The target was an SCP2 domain-containing protein from Rubrobacter: MEYGSAREYFEKMREELDADQIRELKGTYGFDIRDAGKFIVRFNEDGTLEVFDGDAGVEPDCTLMAKEKDWLSIVSGKTKPMSAFMTNKLKVKGSLGKAMKLQKVLDGGSR

The starting binder was a nanobody, numbered sequentially here: EVQLVESGGGVVQPGRSLRLSCAASGFTFSDAIMHWVRQAPGKGLEWIGYIFSDDLVDYNPSLKSLVTISRDDSTNTLYLQMNSLRAEDTAIYYCAKTTIIEEDGILKPNPPYWGKGTLVTVSS

Folding the sequences together gives this model.
Amino acid sequence: MEYGSAREYFEKMREELDADQIRELKGTYGFDIRDAGKFIVRFNEDGTLEVFDGDAGVEPDCTLMAKEKDWLSIVSGKTKPMSAFMTNKLKVKGSLGKAMKLQKVLDGGSR
Amino acid sequence: EVQLVESGGGVVQPGRSLRLSCAASGFTFSDAIMHWVRQAPGKGLEWIGYIFSDDLVDYNPSLKSLVTISRDDSTNTLYLQMNSLRAEDTAIYYCAKTTIIEEDGILKPNPPYWGKGTLVTVSS
């Protein structure tokens, strides 16, 4: 799946994930996408997710940081998330366990 | 002192299966991202795959149908299962580790530490 912007990705995110993936992630994730903005995504136990524009006044369990170009490459499957992390194109703050679970969803979502 | 010791190599006939082991010590194994990499004679390094946990595994797309990576955190051992071996799978097989550290709240990978390798020769 290709996206024209990071905002488009987050707007369509609930259409791309199934309820089991959402429950596995459960928690609050931050996305600081340079040249696009900050997004907060809450993955709920009931299999729903909510996307907030901006920092929402809460500290996420895990925050992913990237340039918009690199983010789009990751979510389209052109760059593996682990490769981006190892080359400093994807930075991570907070919970490693949650970051690794999200990486699995991003990578496995390349269907 | 970090140690990675591969074993299980040797001469094997084409079509057979082989399981390689990597015994790890000197670090917290469960915190490490573990890799398998191979180098065929006269060739460069070829990444096989990595594992962080049973649910977080990825493979080189060209090898995905032929290999399985697993780990046993209770024995600090990494495994590579290879099936339907071919002459082109002749190589030195290395395990490697990447440890994730936190600096100023940011998670960073350390450079990989490599084992010494184990030779697999696929020959009739």
């Amino acid at each position: 799946m290709e996206y024209g912007s990071a905002r488009e990705y987050f707007e369509k995110m609930r259409e791309e994930l199934d309820a089991d993936q959402i429950r596995e992630l459960k928690g609050t994730y931050g996305f600081d996408i340079r040249d696009a903005g900050k997004f907060i995504v809450r993955f709920n136990e009931d299999g729903t997710l909510e996307v907030f524009d901006g920092d929402a006044g809460v500290e996420p369990d895990c925050t992913l940081m990237a340039k918009e170009k690199d983010w789009l490459s990751i979510v389209s499957g052109k760059t593996k998330p682990m490769s981006a992390f190892m080359t400093n194109k994807l930075k991570v703050k907070g919970s490693l366990g949650k970051a690794m679970k999200l990486q699995k969803v991003l990578d496995g979502g390349s269907r | 002192e970090v140690q990675l010791v591969e074993s299980g190599g040797g001469v094997v006939q084409p079509g057979r299966s082989l399981r390689l082991s990597c015994a790890a010590s000197g670090f917290t194994f469960s915190d490490a991202i573990m890799h398998w990499v191979r180098q065929a004679p006269g060739k460069g390094l070829e990444w096989i795959g990595y594992i962080f946990s049973d649910d977080l595994v990825d493979y080189n797309p060209s090898l995905k149908s032929l290999v399985t990576i697993s780990r046993d955190d209770s024995t600090n051992t990494l495994y590579l299962q290879m099936n339907s071996l071919r002459a082109e799978d002749t190589a030195i097989y290395y395990c490697a580790k990447t440890t994730i550290i936190e600096e100023d709240g940011i998670l960073k990978p350390n450079p990989p530490y490599w084992g010494k390798g184990t030779l697999v020769t696929v020959s009739s």

All structures were computed, and every statement about binding rests on them rather than on measurement.

The first variant carried I33V and T98G, at binder residues that had rested on target M82 and M86, respectively. The pair likely made the nanobody a far looser binder. No reliable pose emerged, but both substitutions trimmed side chains and may have uncovered the methionines.

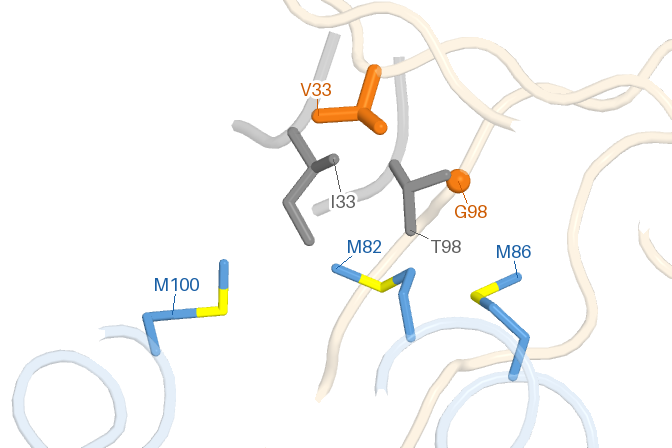
I33V and T98G near target M82, M86 and M100, with old side chains gray, new ones orange and target residues blue. The close-ups each come from a single predicted structure, whose polar contacts are dashed; some don't hold up in repeat predictions, and the text doesn't count them.

A32S, T98G and I106E were next made in the starting sequence, where A32 had no steady partner, T98 touched target M86 and I106 lay against target K93. The model expected greatly diminished binding and could not place the nanobody with confidence. Suspicion fell on T98G, common to both variants, although it was never tested alone.

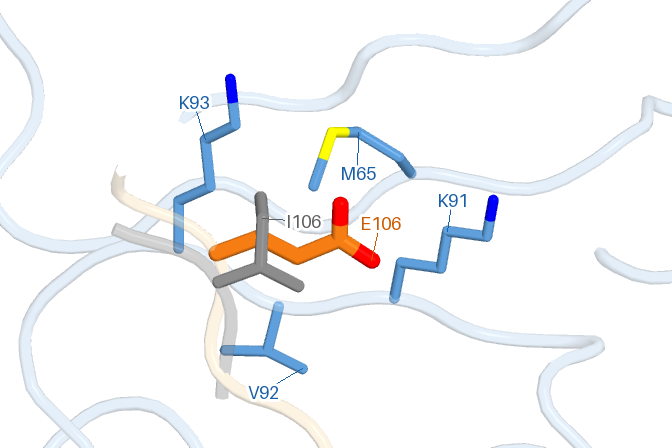
I106E near target M65, K91, V92 and K93.

I106F and L107W enlarged two CDR3 residues. I106 had touched target K93, while L107 had packed against target F85, V92 and L96, pairing its backbone with V92. The complex was predicted to form about as readily, and the starting design remained the parent sequence. F106 additionally reached target M65 and K91, and W107 added target K93 and a hydrogen bond to the G94 backbone, without evident benefit.

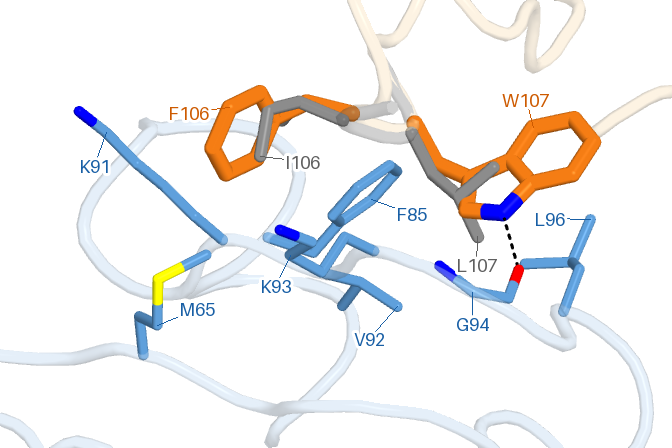
I106F and L107W among target M65, F85, K91, V92, K93, G94 and L96.

Another variant combined A32S, L56N and T98V. A32 had lacked a stable contact, L56 had leaned on target M100 and K104, and T98 on target M86. Binding dropped, according to the model. Without a dependable pose, the loss could not be traced to any one contact.

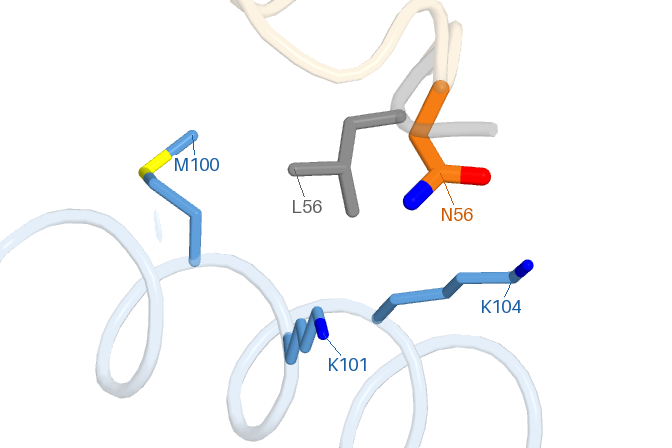
L56N, laid onto the earlier pose, near target M100, K101 and K104.

L56N was then joined by V57I and I106E. L56 had covered target M100 and K104, V57 had no lasting contact, and I106 had met target K93. These substitutions were expected to improve binding greatly, and the variant became the parent sequence. N56 grazed target K80, M82 and Q103, and I57 grazed K80. E106 lay against target K93, plausibly suiting its positive charge. The interface also shifted: binder I33, H35 and Y50 took over target M86 from T98, and binder D58 lost both a salt bridge to target K80 and an unfavorable approach to target D107. Better enclosure of the methionine may have contributed.

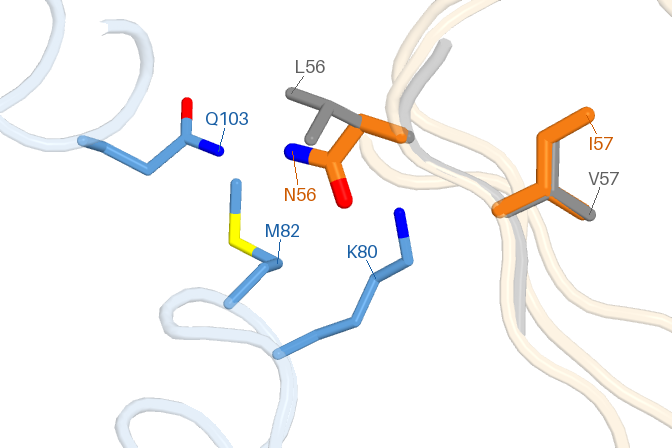
L56N and V57I near target K80, M82 and Q103, with the old binder laid onto the new pose.

Y50W, I57F and L107V followed. Y50 had spanned target M82, S83 and M86, I57 had brushed target K80, and L107 had nestled among target F85, V92 and L96. The modelled complex weakened. All those contacts survived, and W50 even added packing on target K80 and a hydrogen bond to S83, so the contacts did not explain the decline.

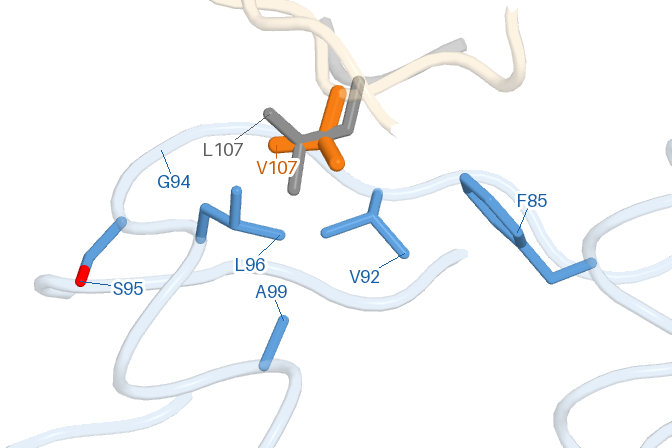
L107V near target F85, V92, L96 and A99.

N56L and I57V restored two starting residues, where N56 had lightly touched target K80, M82 and Q103, and I57 only K80. The reversal likely made a looser binder than the parent sequence. L56 settled on target Q103, and V57 still skimmed K80. Because binder E106 was retained, the pair at 56 and 57 evidently accounted for some of the earlier gain.

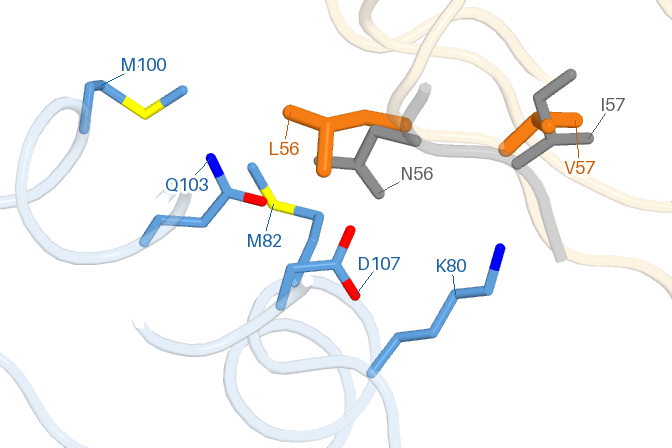
N56L and I57V near target K80, M82, M100, Q103 and D107.

D55E and I57D altered residues in glancing contact with target K80 and, for D55, target D107. The model expected essentially unaltered binding, and the parent sequence was kept. Both contacts stayed marginal, suggesting that an acid merely near a lysine offered little.

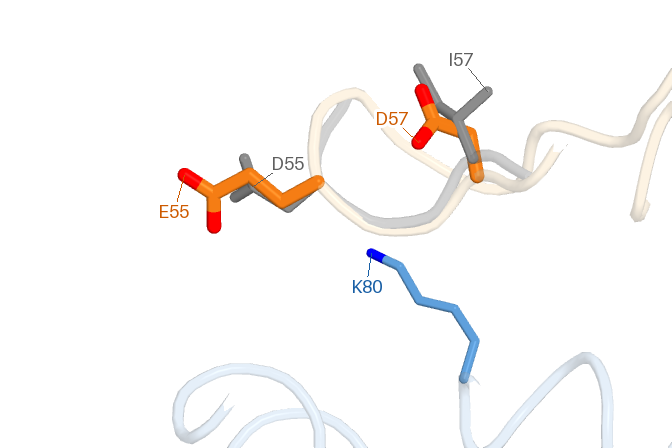
D55E and I57D beside target K80.

T98N and N110D changed two CDR3 residues that made no persistent contact in the parent sequence. The complex was predicted to form more readily, and both substitutions were carried forward. Neither new residue engaged the target steadily. An effect on loop shape, or attraction to this lysine-rich surface, was possible but unproven.

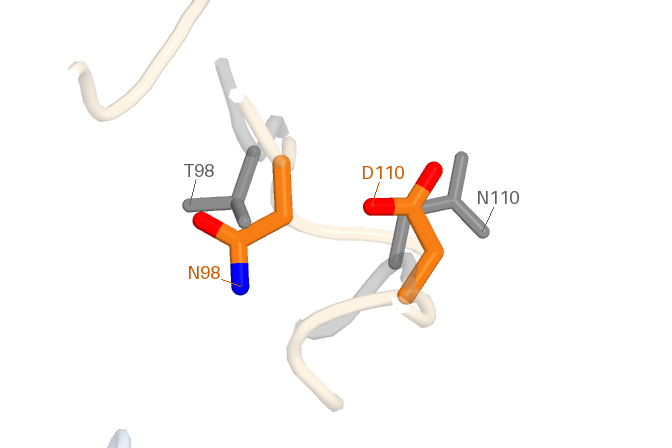
T98N and N110D, with no target residue close enough to be drawn.

The new parent sequence received D54E, N98T and E103P, all at positions without a regular target partner. Computed binding fell sharply, and no trustworthy pose was found. Proline may have distorted CDR3, or the loss of N98 may have mattered, but neither could be separated from D54E.

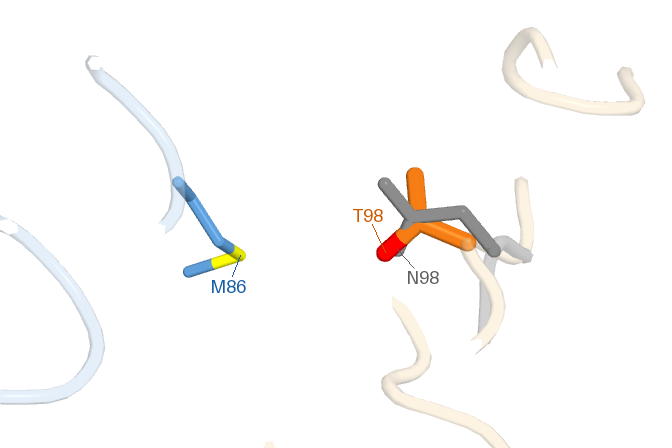
N98T, laid onto the earlier pose, near target M86.

D55Y and I100Y introduced two aromatic rings. D55 had only skirted target K80 and D107, whereas I100 had pressed against target F85 and L96. The pair was expected to weaken binding severely. The binding geometry was uncertain, though tyrosine may have been too large or polar for the hydrophobic site at binder position 100.

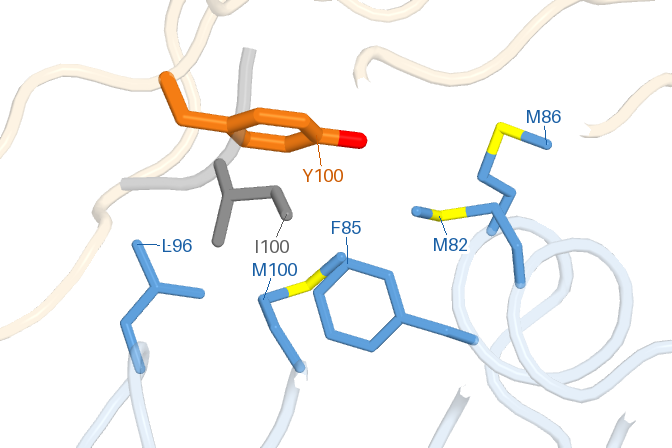
I100Y, laid onto the earlier pose, near target M82, F85, M86, L96 and M100.

N56A, I57T and E106I came next. In the parent sequence, N56 now hydrogen-bonded to target Q103, I57 grazed target K80 and E106 rested on target K93. The predicted complex weakened greatly. A56 scarcely reached target M100, T57 had no steady partner, and I106 turned to target M65. The backbone bond from binder G105 to target G94 also vanished, so lost polar contacts on both loops were a likely cause.

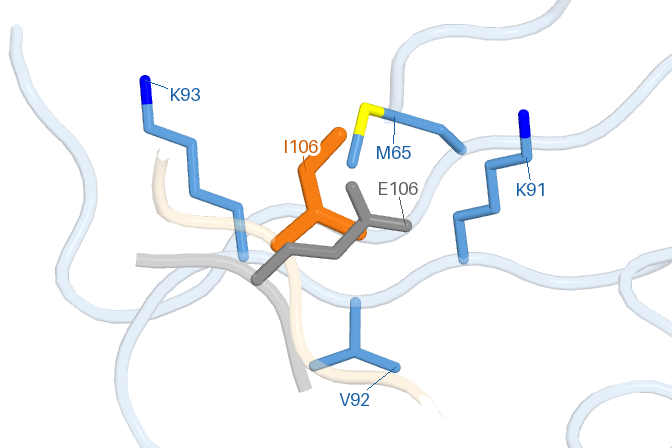
E106I near target M65, K91, V92 and K93.

N56F, I57T and N98S replaced, in turn, the hydrogen-bond partner of target Q103, a light contact with target K80 and a residue with no steady contact. They likely made the nanobody a looser binder. F56 spread over target M100, Q103 and K104, the T57 backbone bonded to target K80, and S98 brushed target M86. Binder Y50 also gained hydrogen bonds to target S83. These additions apparently did not make up for what was replaced.

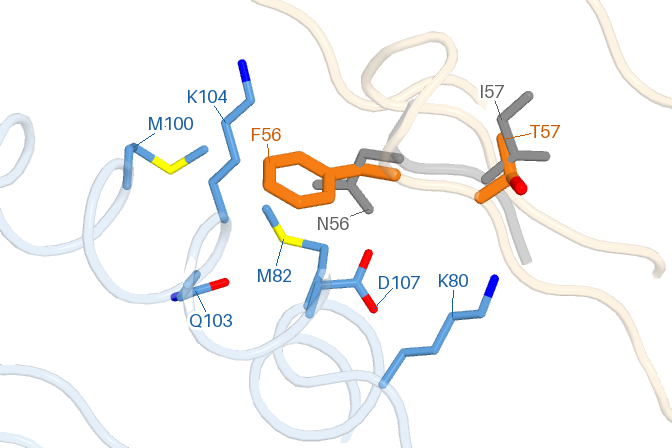
N56F and I57T near target K80, M100, Q103 and K104.

D54E and D110L involved residues that had no consistent hold on the target. Given these substitutions, the model expected much diminished binding. Neither made a stable new contact, but binder Y50 lost target M86, binder P109 gained it, and binder E106 reached target K91. The effect seemed indirect, perhaps through loop conformation or lost charge.

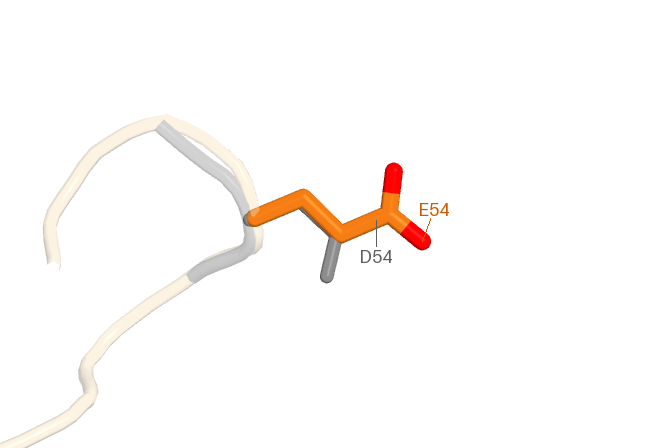
D54E, with the old binder laid onto the new pose and no target residue close enough to be drawn.

N56E and L107Y changed the residue bonded to target Q103 and the leucine seated among target F85, V92 and L96. The complex was predicted to form far less readily. Y107 kept the leucine's contacts and added target K93 and G94, as tryptophan had without apparent harm. E56 was thus the likelier cause: it lay on target M82, lacked the Q103 bond and brought its negative charge near target D107.

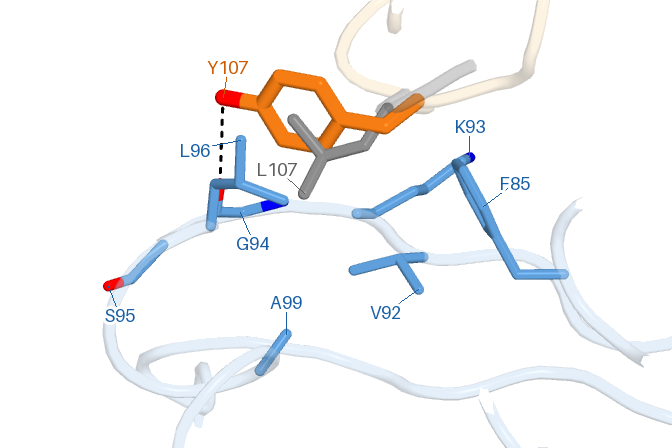
L107Y among target F85, V92, K93, G94 and L96.

Y50M and F52W replaced two CDR2 aromatics, the first having covered target M82, S83 and M86, the second target M82 and M100. Binding dropped steeply in the model. Both new residues kept those partners, while binder H35 lost target M86 and binder P109 gained it. The altered shapes may have disturbed the fit around the methionines.

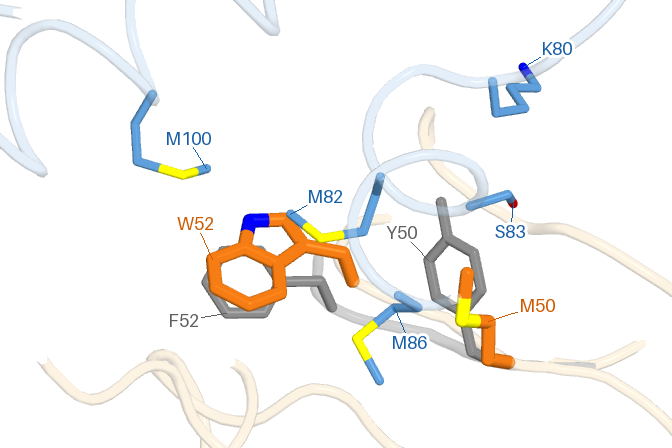
Y50M and F52W near target K80, M82, S83, M86 and M100.

The best design, predicted to bind far better than the start, carried L56N, V57I, T98N, I106E and N110D: EVQLVESGGGVVQPGRSLRLSCAASGFTFSDAIMHWVRQAPGKGLEWIGYIFSDDNIDYNPSLKSLVTISRDDSTNTLYLQMNSLRAEDTAIYYCAKNTIIEEDGELKPDPPYWGKGTLVTVSS

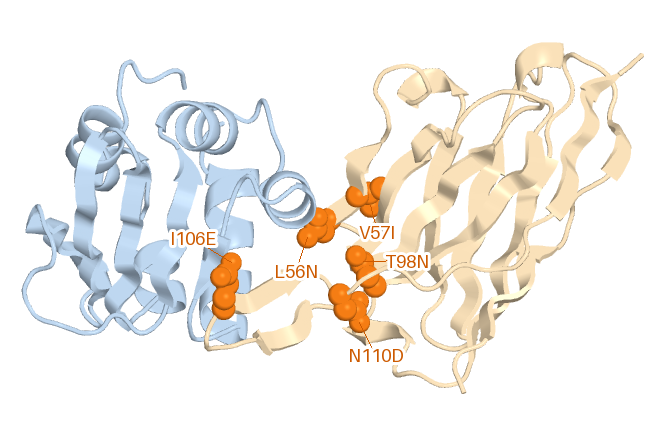
The final complex, with the target pale blue, the binder pale orange and the substituted side chains as orange spheres.

Overall, the predictions favored hydrophobic cover for the target's helical surface: binder I33, H35 and Y50 around target M86, Y50 and F52 on target M82, and I100, L107 and P109 on target F85. Polar features completed the fit, with binder N56 bonded to target Q103, D58 to target S83, and the backbones of G105 and L107 to target G94 and V92. Binder E106 beside target K93 and the pair N98 and D110 were also favored, although none was tested singly. The predictions disfavored variants with glycine at binder position 98, tyrosine at 100, an acid at 56 or replacements for Y50 and F52, and extra contacts from larger aromatics brought no evident gain.